How does an antibody grip a surface where acids and bases sit among exposed backbone, a proline ring and a greasy patch of tryptophan and methionine? That is the problem posed by this site on S-adenosylmethionine tRNA ribosyltransferase from Actinomycetes.

The target, possibly one domain of the protein: MDVDDRALEDGIRRLLDARTGTICPSDVARDLGGDDWRELMEPTRAAARRLVAAGEVDITQGGEVVDPSDLHGPIRIRRHRP

The starting antibody Fv: VH: EVQLVQSGAEVKKPGASVKVSCKASGYTFTKYVMHWVRQAPGQGLEWIGGIEPKDDVTFYRRKFQGRVTMTADTSTSTVYMELSSLRSEDTAVYYCARGTRNDIGFDYWGQGTLVTVSS VL: DVQVTQSPSSLSASVGDRVTITCRSSESISDSKGRNGLSWYLHKPGKAPQLLIYEASKRASGVPDRFSGSGSGTDFTLTISSLQPEDFATYYCQQYLYDYWTFGQGTKVEIK

All structures and outcomes here are model predictions, and experiments might show something different. Numbering runs sequentially along each chain. Each step is compared with the best design so far, and its substitutions carry forward only if it ranks higher.

What happens with heavy-chain N102->T plus light-chain D99->E and Y100->L? The aspartate touches target C24 and hydrogen-bonds to S26, while the other two only graze the target.

Prediction: The design ranks far lower. No reliable bound structure emerges, so contacts cannot explain the drop.

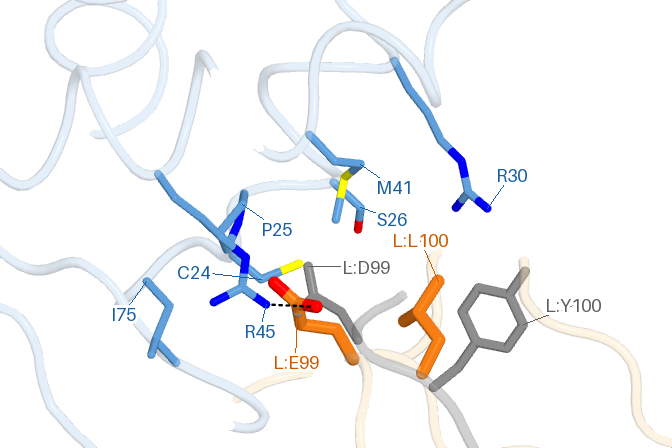
Light-chain D99->E and Y100->L near target C24, S26 and R30, with old side chains gray, new ones orange and target residues blue. The close-ups each come from a single predicted structure, whose polar contacts are dashed; a bond that most other predictions lack is treated as absent in the text.

What if heavy-chain N102->T comes with heavy-chain K54->Y and G105->T? The asparagine skims target Q61 and H72 through P74, the lysine brushes G63, and the glycine has no steady partner.

Prediction: The modelled interaction gets weaker, and the antibody's placement is too uncertain to interpret.

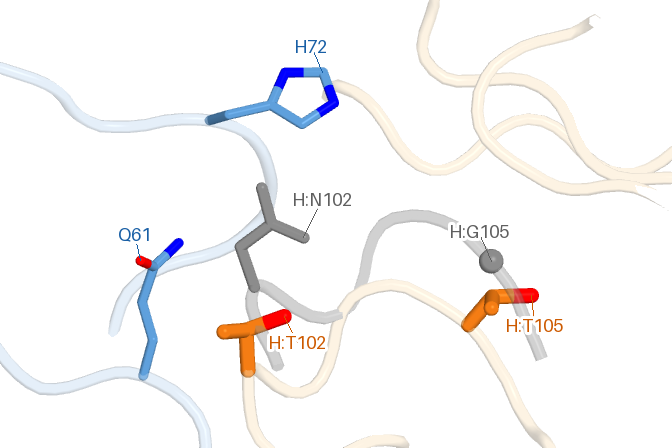
Heavy-chain N102->T and G105->T near target Q61 and H72.

And heavy-chain N102->T with light-chain Y96->E? Both original residues lightly touch target H72 and P74.

Prediction: This is expected to hurt badly, again without a dependable structure. The threonine shared by these three steps is a suspect, but it never appears alone.

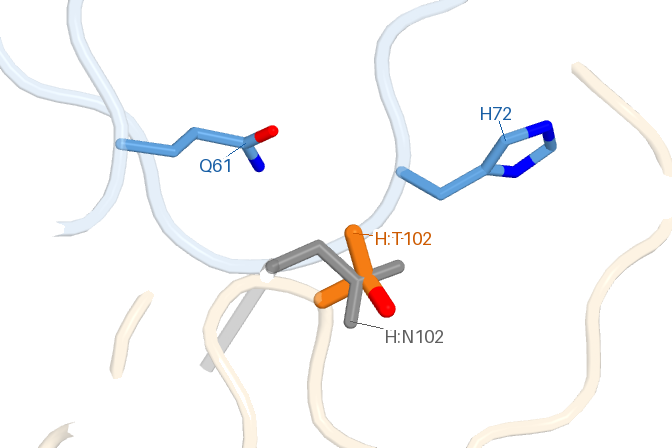
Heavy-chain N102->T beside target Q61 and H72.

How about light-chain E27->I, D31->N and Y100->F? The glutamate rests against target R38, the aspartate grazes E42 and H72, and the tyrosine skims R30, W37 and R38.

Prediction: The set is predicted to be harmless but no improvement, so the starting design stays. Isoleucine keeps the R38 contact, asparagine hydrogen-bonds to the target's L71 backbone, and phenylalanine lies against S26, R30 and W37. Losses elsewhere, including a salt bridge to target R78, may offset the gains.

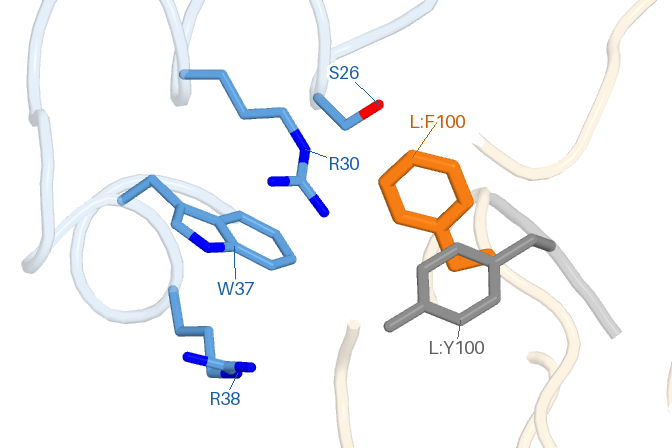
Light-chain Y100->F among target S26, R30, W37 and R38.

What follows from light-chain N36->D and L97->Y? The asparagine just reaches target H72, and the leucine makes no lasting contact.

Prediction: The design ranks far higher, and both substitutions carry forward. The aspartate still only grazes H72. The tyrosine meets target M41 and hydrogen-bonds to E42, while its backbone bonds to R45. A ring tipped with a hydroxyl plausibly suits this greasy yet charged spot, though the step does not separate the two substitutions.

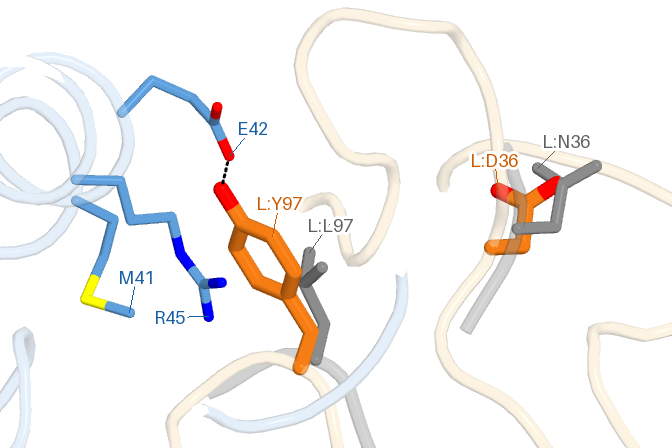
Light-chain L97->Y and N36->D, with target M41, E42 and R45.

What of light-chain Y98->L, D99->E and Y100->L? The first tyrosine covers target W37, R38 and M41, with a backbone bond to S26. The aspartate engages C24, S26 and R45, and the second tyrosine is peripheral.

Prediction: The modelled interaction gets stronger, and all three are kept. Light-chain L98 covers the same patch, while light-chain L100 has no steady contact. The glutamate hydrogen-bonds to both backbone and side chain of target S26 and touches C24 and M41. Its extra methylene may improve its reach. Two of these substitutions were in the first step, so their company seems to matter.

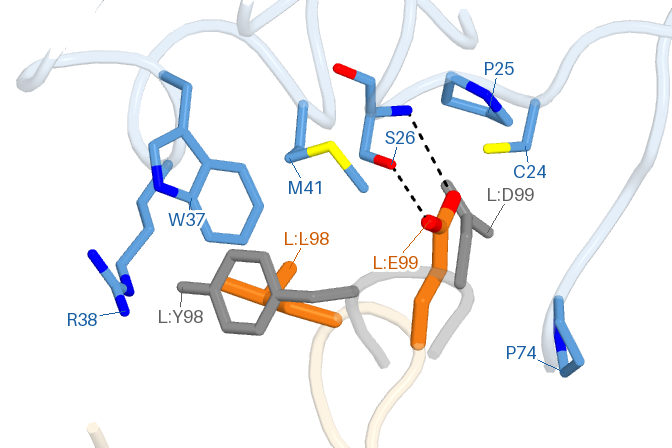
Light-chain D99->E and Y98->L against target C24, S26, W37, R38 and M41.

Where do heavy-chain V57->D and I104->L with light-chain G37->F lead? Valine leans on target R76, isoleucine lies against H72 and G73, and glycine grazes H72.

Prediction: They are expected to hurt greatly, and the complex is poorly defined. Phenylalanine may need room that glycine's position lacks, but no contacts confirm this.

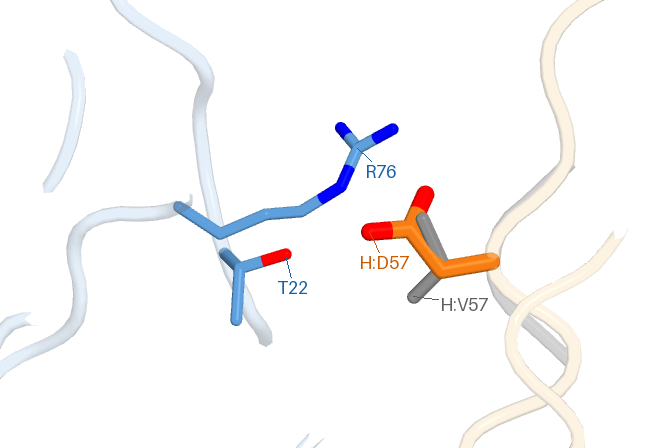
Heavy-chain V57->D, overlaid on the earlier design's pose, near target T22 and R76.

How do heavy-chain K54->N and N102->H fare with light-chain S32->H? The lysine now forms a salt bridge with target E64, though close to positive R78. The asparagine skims the H72 loop, and the serine touches E42.

Prediction: The design ranks far lower, with no trustworthy placement. Losing the charge pair or crowding in two rings could be responsible.

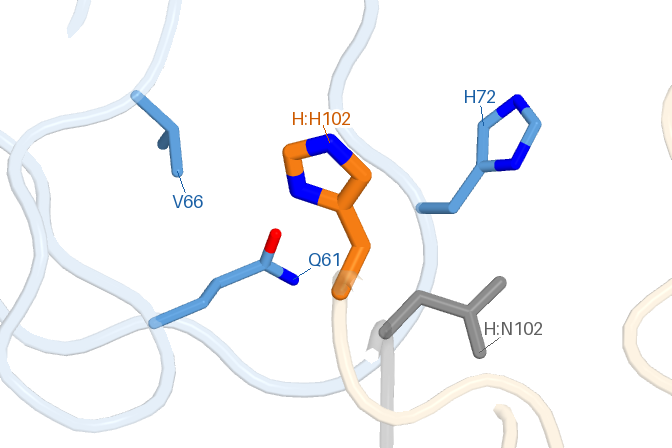
Heavy-chain N102->H near target Q61, V66 and H72.

What about heavy-chain T30->V and F59->I with light-chain Y96->H? Threonine brushes target G62, phenylalanine has no steady partner, and tyrosine sits against G73 and P74.

Prediction: The modelled interaction gets much weaker. Valine and histidine keep those contacts and isoleucine reaches target C24, but light-chain E99 loses C24 and heavy-chain I104 loses G73. A subtly disturbed fit is one possible reading.

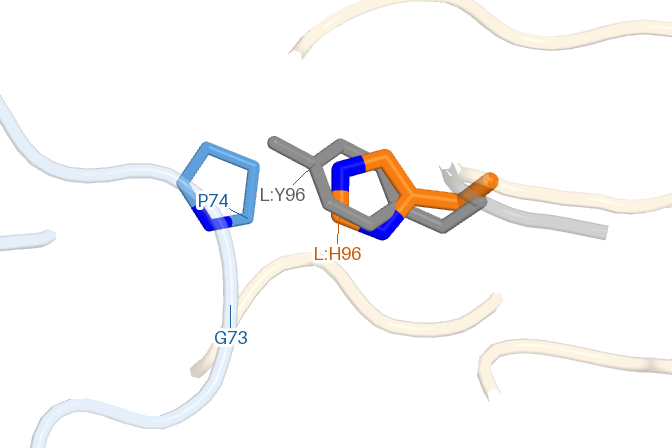
Light-chain Y96->H beside target G73 and P74.

What do light-chain S32->G and L98->R do? The serine contacts target E42, and the leucine covers W37, R38 and M41.

Prediction: The pair is predicted to be very harmful, and no clear binding mode appears. Arginine may be a poor match for a greasy patch that already holds a positive charge, and glycine may loosen its loop.

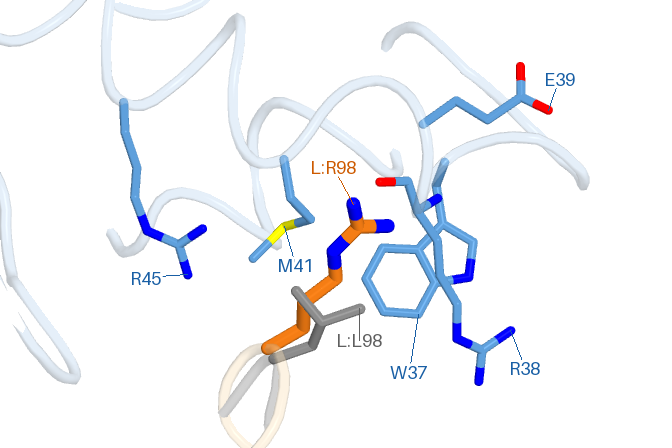
Light-chain L98->R near target W37, R38 and M41.

How does the heavy chain take F59->H, R101->Y and D103->T? Phenylalanine lacks a steady contact, arginine hydrogen-bonds to the target's Q61 backbone, and aspartate rests on P74.

Prediction: This variant ranks far lower. Histidine only skims the surface, tyrosine touches target Q61, G62 and P74 without the hydrogen bond, and threonine loses contact. The added ring apparently cannot replace what the charged residues supply.

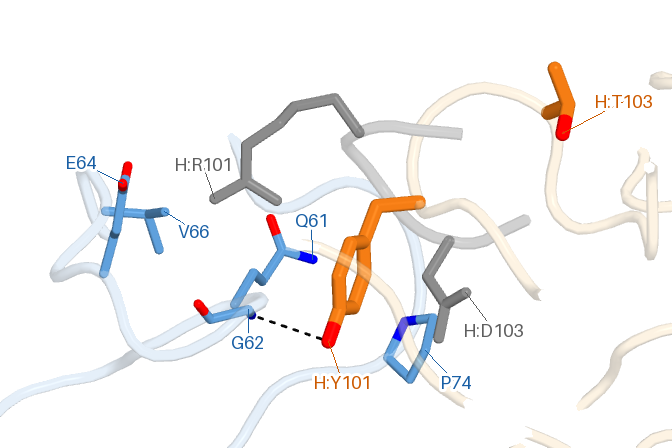
Heavy-chain R101->Y and D103->T near target Q61, G62 and P74.

What comes of heavy-chain I104->V with light-chain S32->A and D36->G? Isoleucine spans target H72 and G73, serine meets E42, and aspartate grazes H72.

Prediction: They are expected to hurt. Alanine and glycine preserve their positions' contacts, but valine misses G73, and light-chain L98 and E99 lose target W37 and C24, respectively. Looser packing may explain the decline.

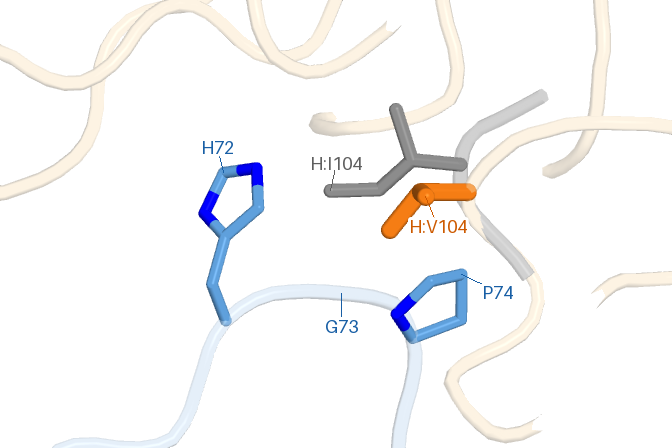
Heavy-chain I104->V beside target H72, G73 and P74.

And heavy-chain K31->R with light-chain D31->P and Y96->F? Lysine touches target E64, aspartate lies against H72, and tyrosine covers G73 and P74.

Prediction: A much weaker modelled interaction results. Arginine pairs with E64 and phenylalanine keeps the ring contacts, but proline leaves H72 and light-chain R35 loses its salt bridge to target D70. Proline may distort that light-chain loop.

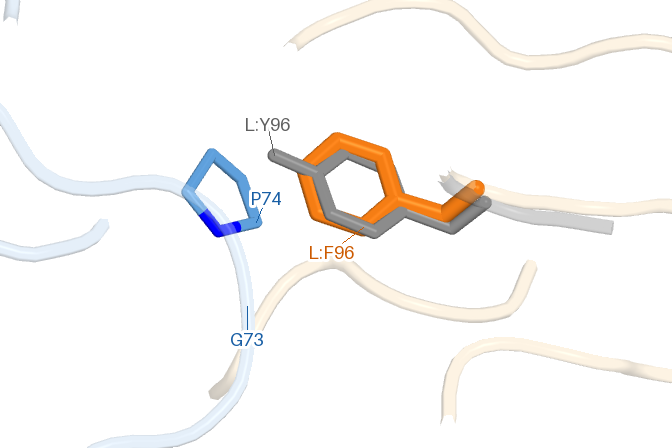
Light-chain Y96->F against target G73 and P74.

What if heavy-chain K54->Y and N102->T accompany light-chain E99->D? Lysine pairs with target E64, asparagine skims the H72 loop, and glutamate engages C24, S26 and M41.

Prediction: The combination ranks far lower. Tyrosine trades the salt bridge for contact with target G63 and a hydrogen bond to R81, while threonine stays peripheral. Aspartate holds S26 but loses C24 and M41, consistent with a role for length here.

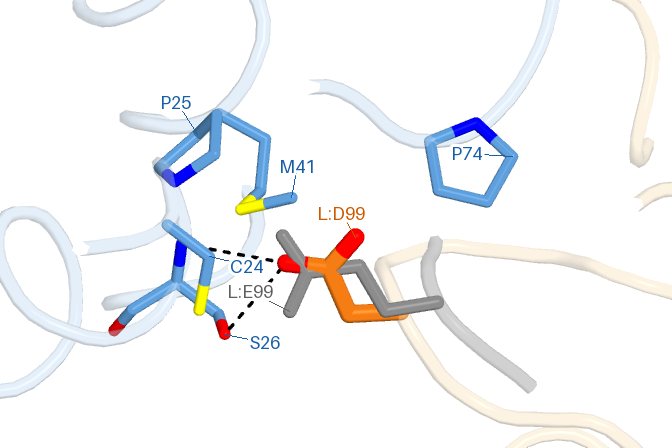
Light-chain E99->D near target C24, S26 and M41.

How do heavy-chain K31->S, N102->G and I104->F compare? Lysine contacts target E64, asparagine brushes Q61 and the H72 loop, and isoleucine covers H72 and G73.

Prediction: They are predicted to be strongly harmful, and the bound arrangement is uncertain. Extra flexibility and a bulky ring might unsettle the third heavy-chain loop.

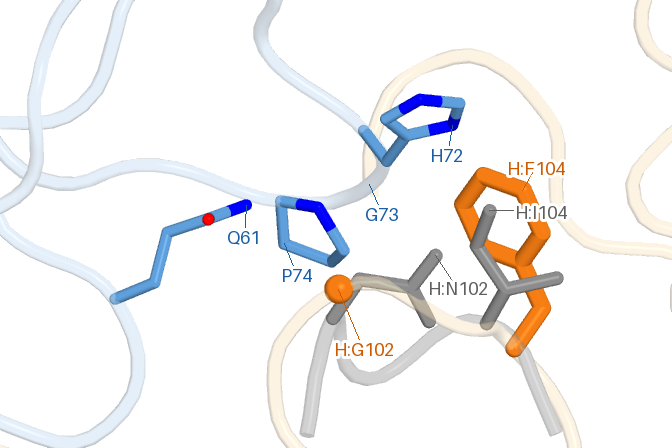
Heavy-chain I104->F and N102->G near target Q61, H72, G73 and P74.

What about heavy-chain N102->G with light-chain R35->G and L98->I? Asparagine makes only glancing contacts, arginine engages target D70, H72 and the L71 backbone, and leucine covers the W37 patch.

Prediction: The design ranks far lower and yields no reliable geometry. Removing an arginine with three partners is a plausible cause, though not an isolated one.

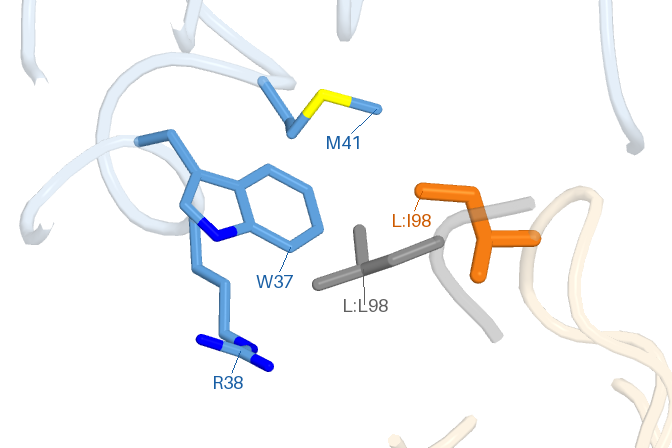
Light-chain L98->I, overlaid on the earlier design's pose, near target W37, R38 and M41.

What happens when heavy-chain N102->G joins light-chain D36->N? Both old residues touch the target only lightly, with H72 in common.

Prediction: The modelled interaction gets far weaker. Glycine grazes target Q61, G62 and P74, the new asparagine has no steady contact, and heavy-chain K54 loses its bridge to target E64. These positions may act indirectly, through loop shape or charge.

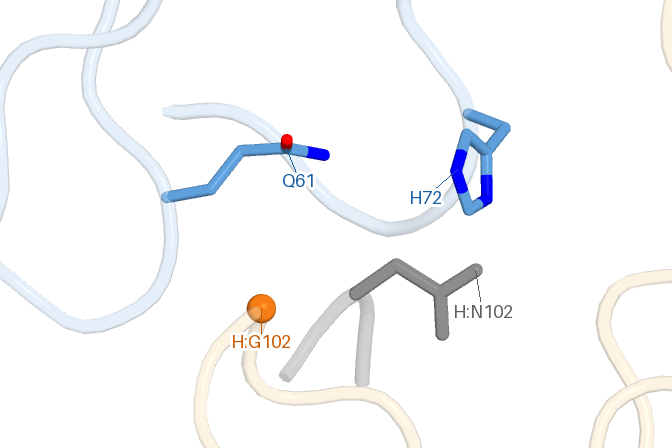
Heavy-chain N102->G beside target Q61 and H72.

And light-chain D31->A with G37->N? The aspartate rests against target H72, which the glycine just brushes.

Prediction: The pair is expected to hurt substantially. Asparagine gains a hydrogen bond to H72, but alanine scarcely reaches it, and light-chain R35 loses its bond to the target's L71 backbone. The new bond may come at the expense of the surrounding fit.

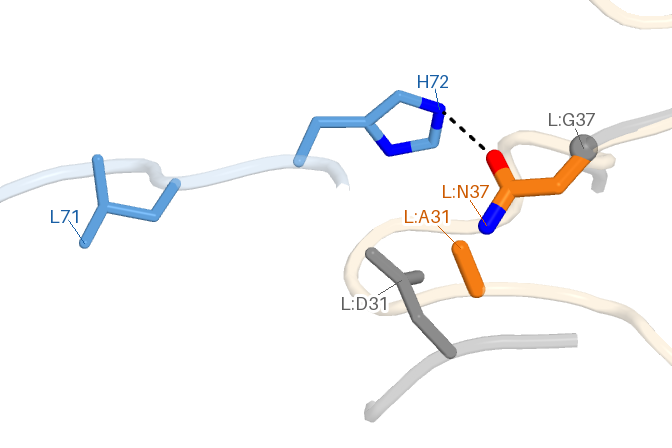
Light-chain D31->A and G37->N near target L71 and H72.

The best design overall carries light-chain N36->D, L97->Y, Y98->L, D99->E and Y100->L. It ranks far higher than the start, and its interface is predicted with moderate confidence.

Its sequence: VH: EVQLVQSGAEVKKPGASVKVSCKASGYTFTKYVMHWVRQAPGQGLEWIGGIEPKDDVTFYRRKFQGRVTMTADTSTSTVYMELSSLRSEDTAVYYCARGTRNDIGFDYWGQGTLVTVSS VL: DVQVTQSPSSLSASVGDRVTITCRSSESISDSKGRDGLSWYLHKPGKAPQLLIYEASKRASGVPDRFSGSGSGTDFTLTISSLQPEDFATYYCQQYYLELWTFGQGTKVEIK

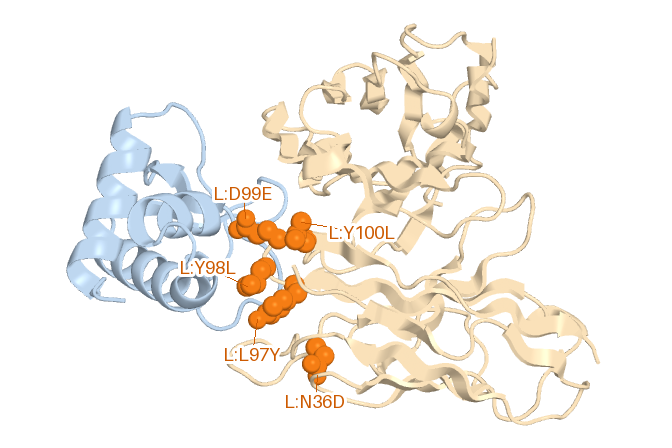
The whole final complex, with the target pale blue, the binder pale orange and side chains that differ from the start as orange spheres.

What, then, does this target want? The predictions favor a nonpolar leucine at light-chain 98 against target W37, R38 and M41, and a glutamate at light-chain 99 that hydrogen-bonds to S26 while reaching C24 and M41. They also favor light-chain D36 and Y97 together, although neither is among the final model's firm contacts.

On the target's loop from D70 to P74, the favored design places positive light-chain K33 and R35 by D70, light-chain D31 and heavy-chain I104 against H72, and aromatic light-chain Y96 and W101 on P74. Heavy-chain K54 supplies a positive charge for target E64, and heavy-chain R101 a hydrogen bond for the Q61 backbone.

The warnings come from combined substitutions, so they are tentative. The predictions argue against a positive charge at light-chain 98, removing the side chain of light-chain R35, enlarging light-chain G37, or replacing heavy-chain I104 or N102. That asparagine hardly touches the target, yet every step that changes it ranks lower.